# Nanobody mutations against small ribosomal subunit protein uS8

Target, small ribosomal subunit protein uS8: MVNDPIGDMLAQIKNAYMAGKPVVAIPHSKMKEAVVRILAEEGYLASVAVKGEQVRKRLELTLRYEGSASALTDLKRKSKPGLRVYVGMSAIPSVVGGMGVAILSTPQGIMTGKQAKSRHIGGELLCEVW

Starting nanobody (both chains numbered sequentially): QVQLVESGGGSVQAGGSLRLSCAASGSISSFLIAGWFRQAPGKEREGVAALNLPRGKTYYANSVKGRFTVSLDNAKNTVYLQMNSLKPEDTALYYCAAIPPGSSAGYYFGHSLYWGQGTQVTVSA

Co-folded model of the target and the binder:
Amino acid sequence: MVNDPIGDMLAQIKNAYMAGKPVVAIPHSKMKEAVVRILAEEGYLASVAVKGEQVRKRLELTLRYEGSASALTDLKRKSKPGLRVYVGMSAIPSVVGGMGVAILSTPQGIMTGKQAKSRHIGGELLCEVW
Amino acid sequence: QVQLVESGGGSVQAGGSLRLSCAASGSISSFLIAGWFRQAPGKEREGVAALNLPRGKTYYANSVKGRFTVSLDNAKNTVYLQMNSLKPEDTALYYCAAIPPGSSAGYYFGHSLYWGQGTQVTVSA
Repeated sequence: MVNDPIGDMLAQIKNAYMAGKPVVAIPHSKMKEAVVRILAEEGYLASVAVKGEQVRKRLELTLRYEGSASALTDLKRKSKPGLRVYVGMSAIPSVVGGMGVAILSTPQGIMTGKQAKSRHIGGELLCEVW
Repeated sequence: QVQLVESGGGSVQAGGSLRLSCAASGSISSFLIAGWFRQAPGKEREGVAALNLPRGKTYYANSVKGRFTVSLDNAKNTVYLQMNSLKPEDTALYYCAAIPPGSSAGYYFGHSLYWGQGTQVTVSA
């Protein structure tokens, strides 16, 4: 079975929202941190905190709700180990007609599709969220 | 269950204004995420404007920024699209789409949104 730490993290976030949890803890990695900080910047998380040290280092993600409504409706993992997805600038998708966000890994770092388009670059399409 | 009914479409000359309405009926009492899509003949459906109250975000397509305004009246269960400075390129069938409170999050491309039947907007030169 091919490991997919980003896909696993995204599933954990979605499951936490479906369960109505206020917080979820994820084992830390630099790539995971970059993705969740974009999610927070885009309003899909209330906050991101790095807790613990060394092997017990974790990301504590505070979920965002308006009343009982979650800020996250759904997400889709795109590029995976075993089936990578790369897009040029002109092929970066408009997620749910612009209501959502595409997240890419680019030579200039992990960023949104809108940011990548403004910089005239493409990259690996990691996920779509809305 | 949930029905969305668009109104307010019609014909107008370039530079004119229209206000589209999308009223919800059925088992819900409010919208938290709602938006407008449009489809011109021979083109793919595209997002125009949307509100996402849980995220605190409002979105507009670049082609309509500064001209269109999306708003929500939860007391009336109605989403509006105010369209000003209309251009012939805005001619399309306009659809309302929404995610009401209490919807399950799931894997999604099109299946969790409730859609209206559409209202025609025609802008003549």

All structures and effects on binding were computed by a model rather than measured.

## CDR2 and the middle of CDR3

In round 1, mutating binder Asn52 to Arg was predicted to lose on binding against the starting design. This CDR2 asparagine had only grazed target Ala71, and the variant could not be placed reliably on the target. A long, charged side chain may not have fitted there.

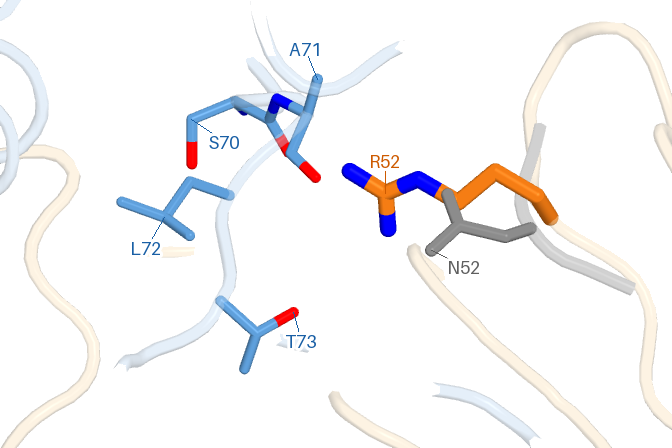
Asn52 to Arg near target Ser70, Ala71, Leu72 and Thr73, with the old side chain gray, the new one orange and target residues blue. The close-ups each come from a single predicted structure, whose polar contacts are dashed; the text follows the consensus of the predictions, so the two can differ.

Round 2 changed binder Leu53 to Asn and Tyr108 to His, and the computed result was a loss of binding. Leu53 in CDR2 had brushed target Glu66, while Tyr108 in CDR3 had no stable partner. No dependable pose emerged, and those sparse contacts did not explain why.

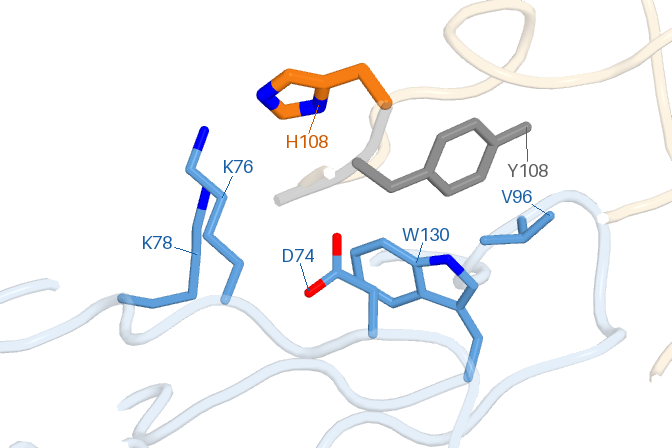
Tyr108 to His, with target Asp74, Lys76, Val96 and Trp130.

Given binder Gly106 to Lys in round 3, the model expected essentially unaltered binding. Neither residue held a contact from this CDR3 position, so the added charge apparently found no partner. Binder framework residue Phe37 gained packing against target Gly97, but the mutation was not kept.

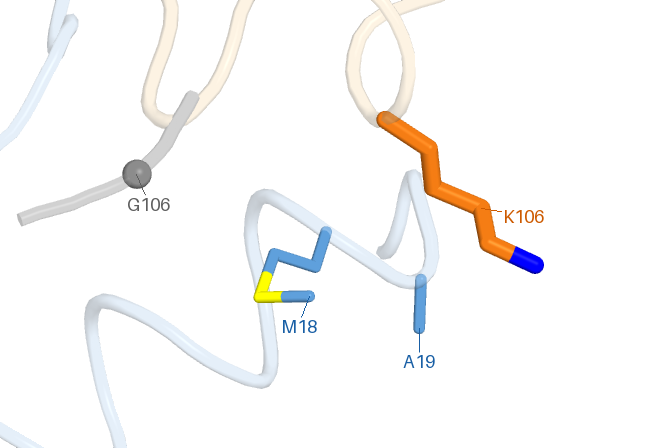
Gly106 to Lys, with target Met18 and Ala19.

With binder Gly106 to Gln and Tyr108 to Met in place in round 4, the nanobody was predicted to bind worse. Neither original residue had a steady contact, and the variant's placement was uncertain. Both rounds that replaced Tyr108 lost, hinting at a role in shaping CDR3, though neither changed it alone.

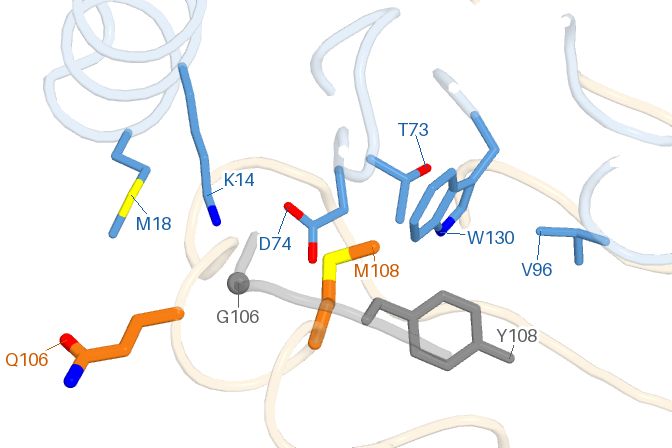
Gly106 to Gln and Tyr108 to Met, with target Lys14, Met18, Thr73 and Trp130.

In round 5, binder Tyr59 to Asn with Phe109 to Tyr roughly tied on predicted binding with the best design so far, still the starting one. Tyr59 in CDR2 had rested against target Met99, whereas the smaller Asn only skimmed target Lys114. Binder position 109 had no stable contact either way.

The pose shifted, bringing binder Phe37 onto target Gly97 and binder Leu113 onto target Val96, while binder Ile99 left target Thr73. These gains and losses may have cancelled, and the pair was set aside.

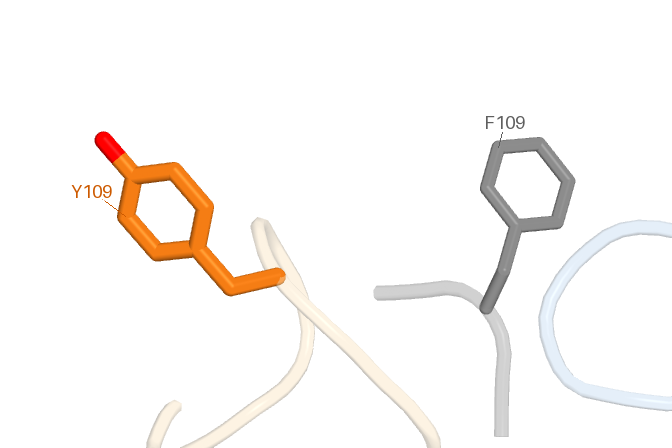
Phe109 to Tyr, with no target residue close enough to draw.

Round 6 changed binder Ala105 to Leu in CDR3, with no clear change in computed binding. The larger hydrophobic side chain found nowhere to settle, trading a glancing contact with target Met18 for equally light ones with target Lys14 and Asp74. As the pose moved, binder Phe37 reached target Gly97, and binder Leu32 and Pro54 came off target Ala69. The mutation was not kept.

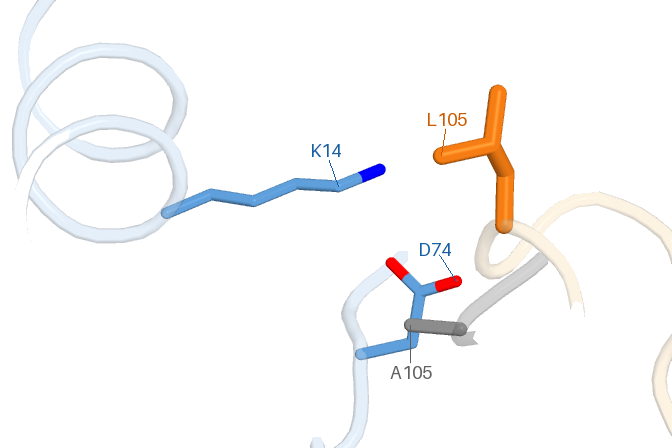
Ala105 to Leu, with target Lys14 and Asp74.

Given binder Gly56 to Phe and Phe109 to Trp in round 7, the model expected diminished binding. Gly56 had been just within reach of target Arg64, Phe109 had no steady partner, and the variant lacked a reliable pose. Glycine allows backbone shapes that other residues resist, so Phe may have distorted CDR2, although the Trp could also have been responsible.

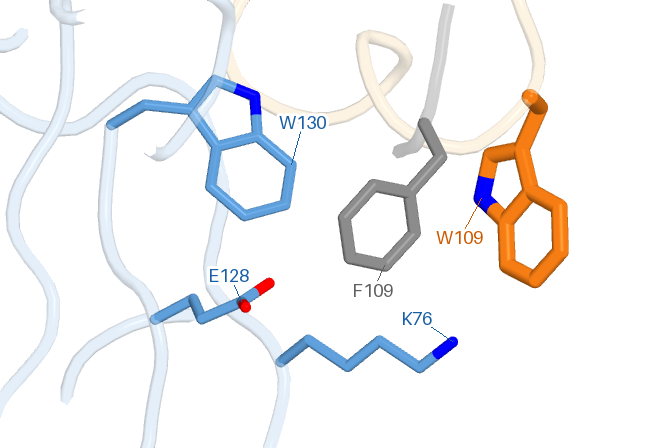
Phe109 to Trp, with target Lys76, Glu128 and Trp130.

With binder Tyr107 to His and Leu113 to Ala in round 8, the nanobody was modelled as binding worse. Tyr107 had no lasting contact at this stage, and Leu113 lightly touched target Val96. Both mutations removed hydrophobic surface from CDR3, but without a trustworthy pose the cause remained open. The starting design stayed the best so far.

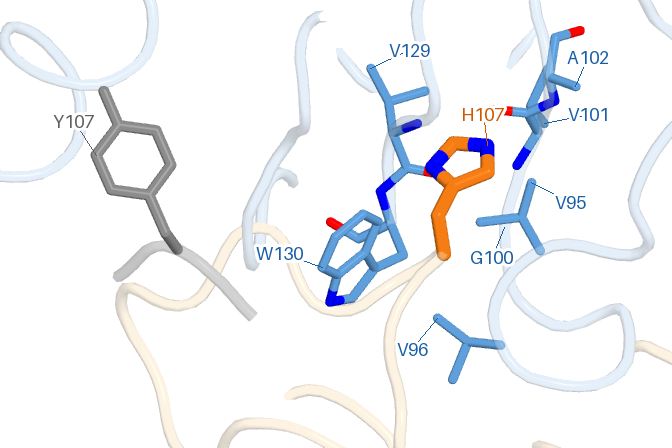
Tyr107 to His, with target Val95, Val96, Val101 and Trp130.

## The target surface from Glu66 to Thr73

In round 9, binder Gly102 to Ala with Ser103 to Thr was predicted to win on binding against the best design so far. Neither original CDR3 residue had engaged the target steadily. Ala102 now formed a backbone-to-backbone hydrogen bond with target Ser70 and lay against target Thr73, while Thr103 grazed target Ser68 and Ala69.

In the shifted pose, binder Phe37 and Leu113 packed against target Gly97 and Val96 respectively, and binder Pro54 left target Ala69 and Ser70. Alanine and the branched threonine restrict a backbone more than the residues they replaced, which may have steadied the loop. Their separate contributions were unknown, and both were carried forward.

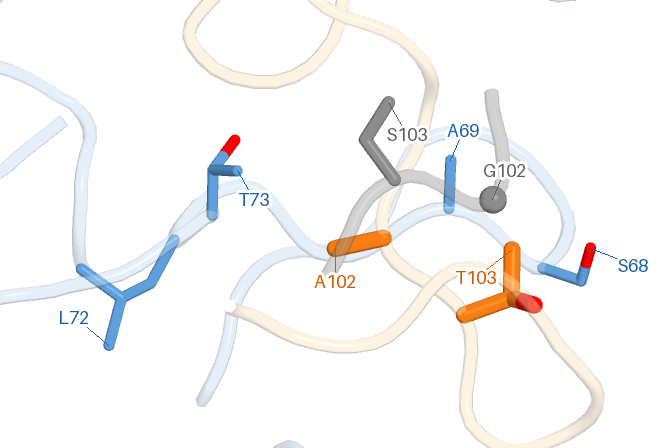
Gly102 to Ala and Ser103 to Thr, with target Ser68, Ala69, Leu72 and Thr73.

Round 10 added binder Pro54 to Ala and Gly106 to Ser, and the computed result was an improvement in binding. Pro54 had hydrogen-bonded through its backbone to target Arg64 and packed against target Glu66 and Ala71. Ala54 merely brushed that area, and Ser106, like the glycine before it, had no stable partner.

The gains lay elsewhere: binder Tyr107 formed a hydrogen bond to target Ser70 and binder His111 met target Thr73, although binder Phe37 lost target Met99. This suggested an indirect effect on how the loops sat. Both mutations were kept.

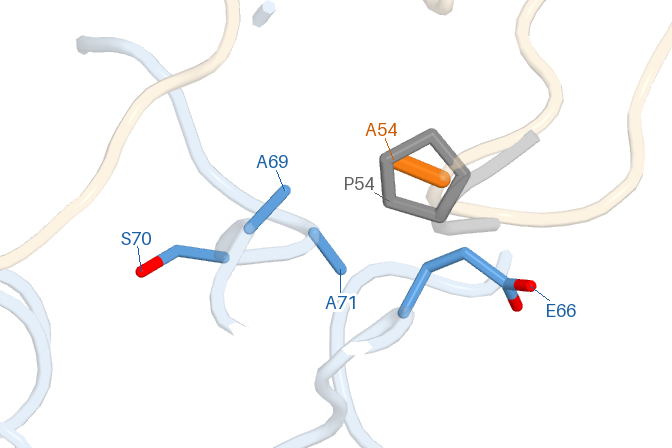
Pro54 to Ala, with target Glu66, Ala69, Ser70 and Ala71.

Given binder Leu32 to Tyr and Thr103 to Ile in round 11, the model expected greatly diminished binding. In CDR1, Leu32 had only skimmed target Ala69, whereas Tyr packed against it and hydrogen-bonded to target Thr73. Binder position 103 exchanged light contacts with target Ser68 and Ala69 for one with target Met18.

Binder Ala54 and Tyr108 also gained packing, on target Ala71 and Lys14 respectively. However, binder Ala102 lost its backbone bond to target Ser70, and binder Phe37 left target Val96. The bulkier residues may have displaced contacts worth more than those they added, and even the separation of binder Lys65 from the like-charged target Lys114 did not compensate.

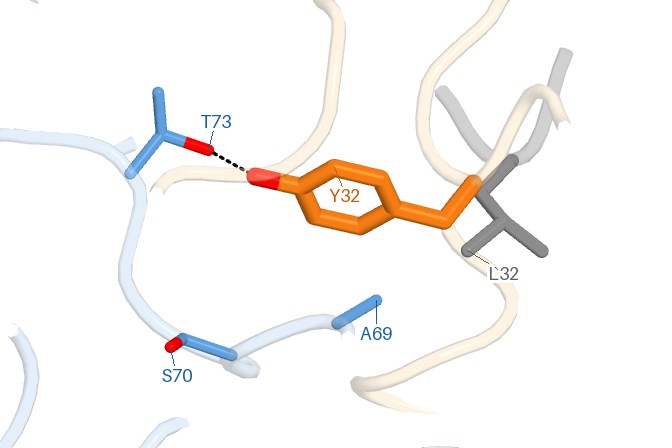
Leu32 to Tyr, with target Ala69, Ser70 and Thr73.

With binder Pro101 to Arg in place in round 12, the nanobody was predicted to bind worse. This CDR3 proline had scarcely reached target Ala69. Arg packed against it and made both a salt bridge with target Glu66 and a hydrogen bond to that residue's backbone. Binder Phe37 regained target Met99, and binder Phe109 reached target Lys14 and Met18.

In exchange, binder Ala102 lost both target Ser70 and Thr73, and binder Ile99 lost target Met99. The rigid proline may have held CDR3 in a shape that mattered more than the new charge pair, and it was retained.

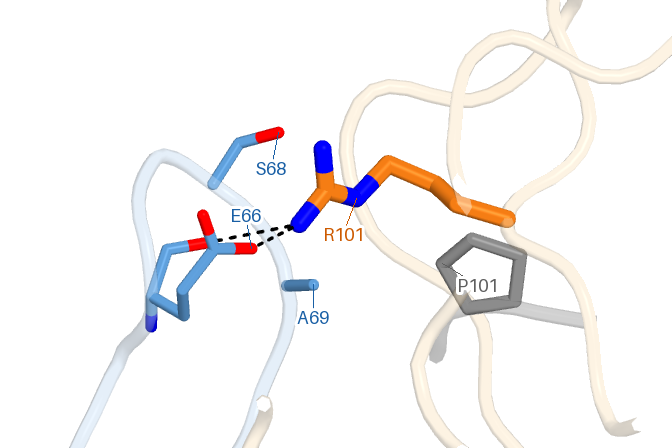
Pro101 to Arg, with target Glu66, Ser68 and Ala69.

In round 13, binder Ile99 to Leu beat the best design so far on predicted binding. At the start of CDR3, Ile had leaned on target Met99, whereas Leu lay against target Thr73, as binder Tyr107 now did too. Ile and Leu are equal in size but branch differently, so the benefit probably came from shape. The mutation was carried forward.

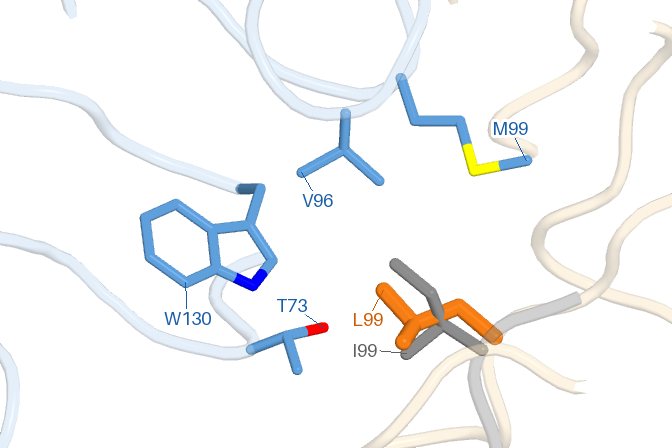
Ile99 to Leu, with target Thr73, Val96, Met99 and Trp130.

## The target surface around Glu42, Arg64 and Met99

Round 14 changed binder Asn52 to Trp and Gly56 to Ile, and the computed result was a large loss of binding. By then Asn52 was hydrogen-bonded to the backbone of target Met99, and Gly56 still grazed target Arg64. The variant could not be placed with confidence. Every round that enlarged either position lost, suggesting little spare room in this part of CDR2.

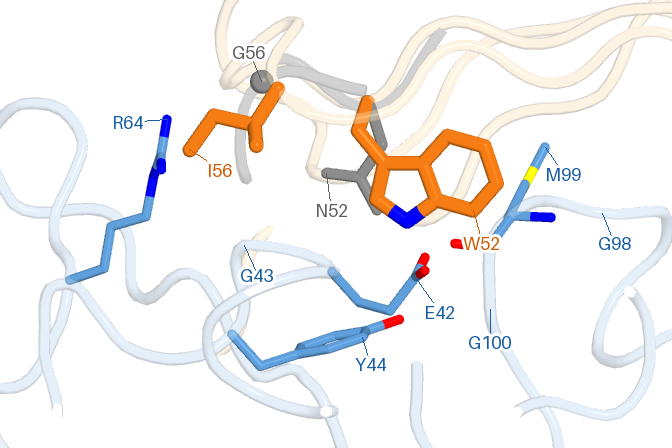
Asn52 to Trp and Gly56 to Ile, with target Glu42, Tyr44, Arg64 and Met99.

Given binder Arg55 to Tyr and Leu99 to Gln in round 15, the model expected much weaker binding. Arg55 in CDR2 had formed a salt bridge with target Glu42 and hydrogen bonds to target Tyr44 and the backbones of target Glu42 and Met99. It also packed against target Gly43 and Tyr44, while its own backbone bonded to target Arg64.

Tyrosine lacks arginine's charge and multiple hydrogen-bond donors, and Gln put a polar group where Leu had met target Thr73. No reliable pose remained, and either mutation could have contributed.

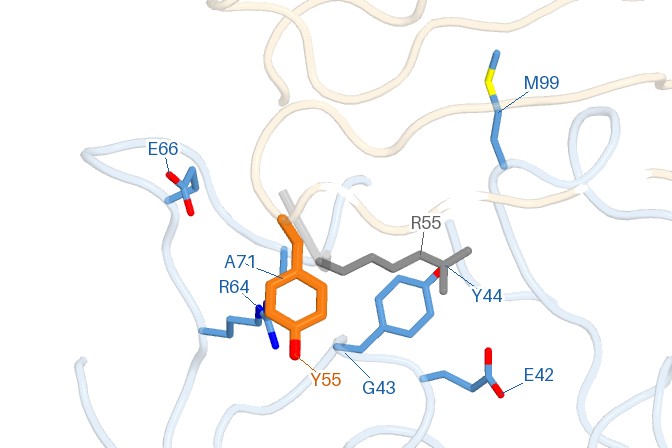
Arg55 to Tyr, with target Glu42, Gly43, Tyr44, Arg64 and Met99.

With binder Ala34 to Ile and Arg55 to Gln in round 16, the nanobody was predicted to bind far worse. Ala34 in CDR1 had lightly touched target Met99, and the variant again had no dependable pose. Gln can donate hydrogen bonds, but it is shorter than Arg and cannot form the salt bridge to target Glu42. Losing Arg55 was a plausible cause shared with the previous round, though crowding by Ile34 could not be excluded.

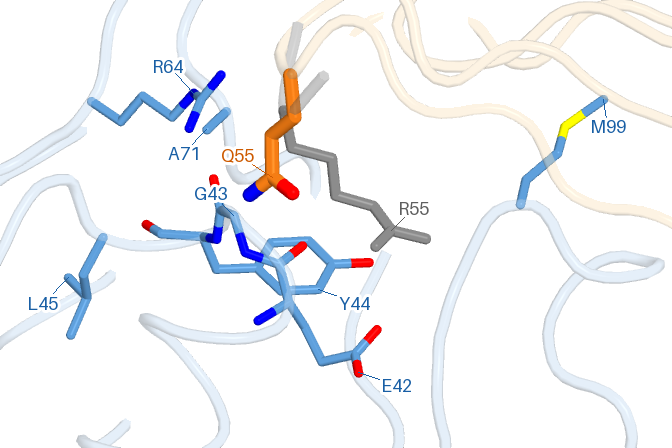
Arg55 to Gln, with target Glu42, Gly43, Tyr44, Arg64 and Met99.

## The whole interface

The best design overall came from round 13 and carried Pro54 to Ala, Ile99 to Leu, Gly102 to Ala, Ser103 to Thr and Gly106 to Ser. Its predicted binding was far better than that of the starting design, with moderate confidence in the modelled interface.

Final nanobody: QVQLVESGGGSVQAGGSLRLSCAASGSISSFLIAGWFRQAPGKEREGVAALNLARGKTYYANSVKGRFTVSLDNAKNTVYLQMNSLKPEDTALYYCAALPPATSASYYFGHSLYWGQGTQVTVSA

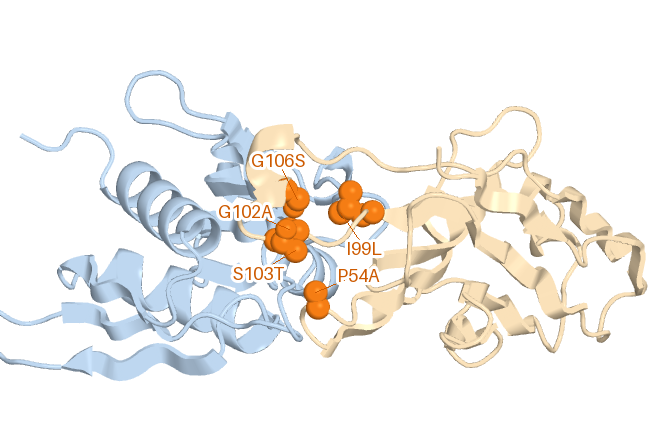
The final complex, with the target pale blue, the binder pale orange and side chains that differ from the start as orange spheres.

In CDR2, the predictions favored a long, positive hydrogen-bond donor at binder position 55, where Arg faced target Glu42 and Tyr44. They also favored compact neighbors: Asn52 bonding to the backbone of target Met99, and Gly56. Nonpolar binder residues covered the target loop from Val96 to Met99, with Ile33 and Ala50 on Met99, Phe37 on Val96 and Gly97, and Leu113 on Val96 and Met99.

In CDR3, they favored a loop fitted against target Ser70 and Thr73. On the binder, that meant hydrophobic Leu99, rigid Pro101 and small Ala102 with its backbone bond, alongside Thr103 on target Ser68 and His111 on target Thr73. Binder Tyr107 supplied an aromatic side chain that packed against target Tyr17, Met18, Ser70 and Thr73 and hydrogen-bonded to target Ser70 and the backbone of target Leu72.

The predictions argued against adding bulk at binder positions 52 and 56 or replacing Arg55 or Tyr108, although of these only position 52 was changed alone. They also disfavored new contacts, even a salt bridge, that came at the cost of the backbone bond between binder Ala102 and target Ser70.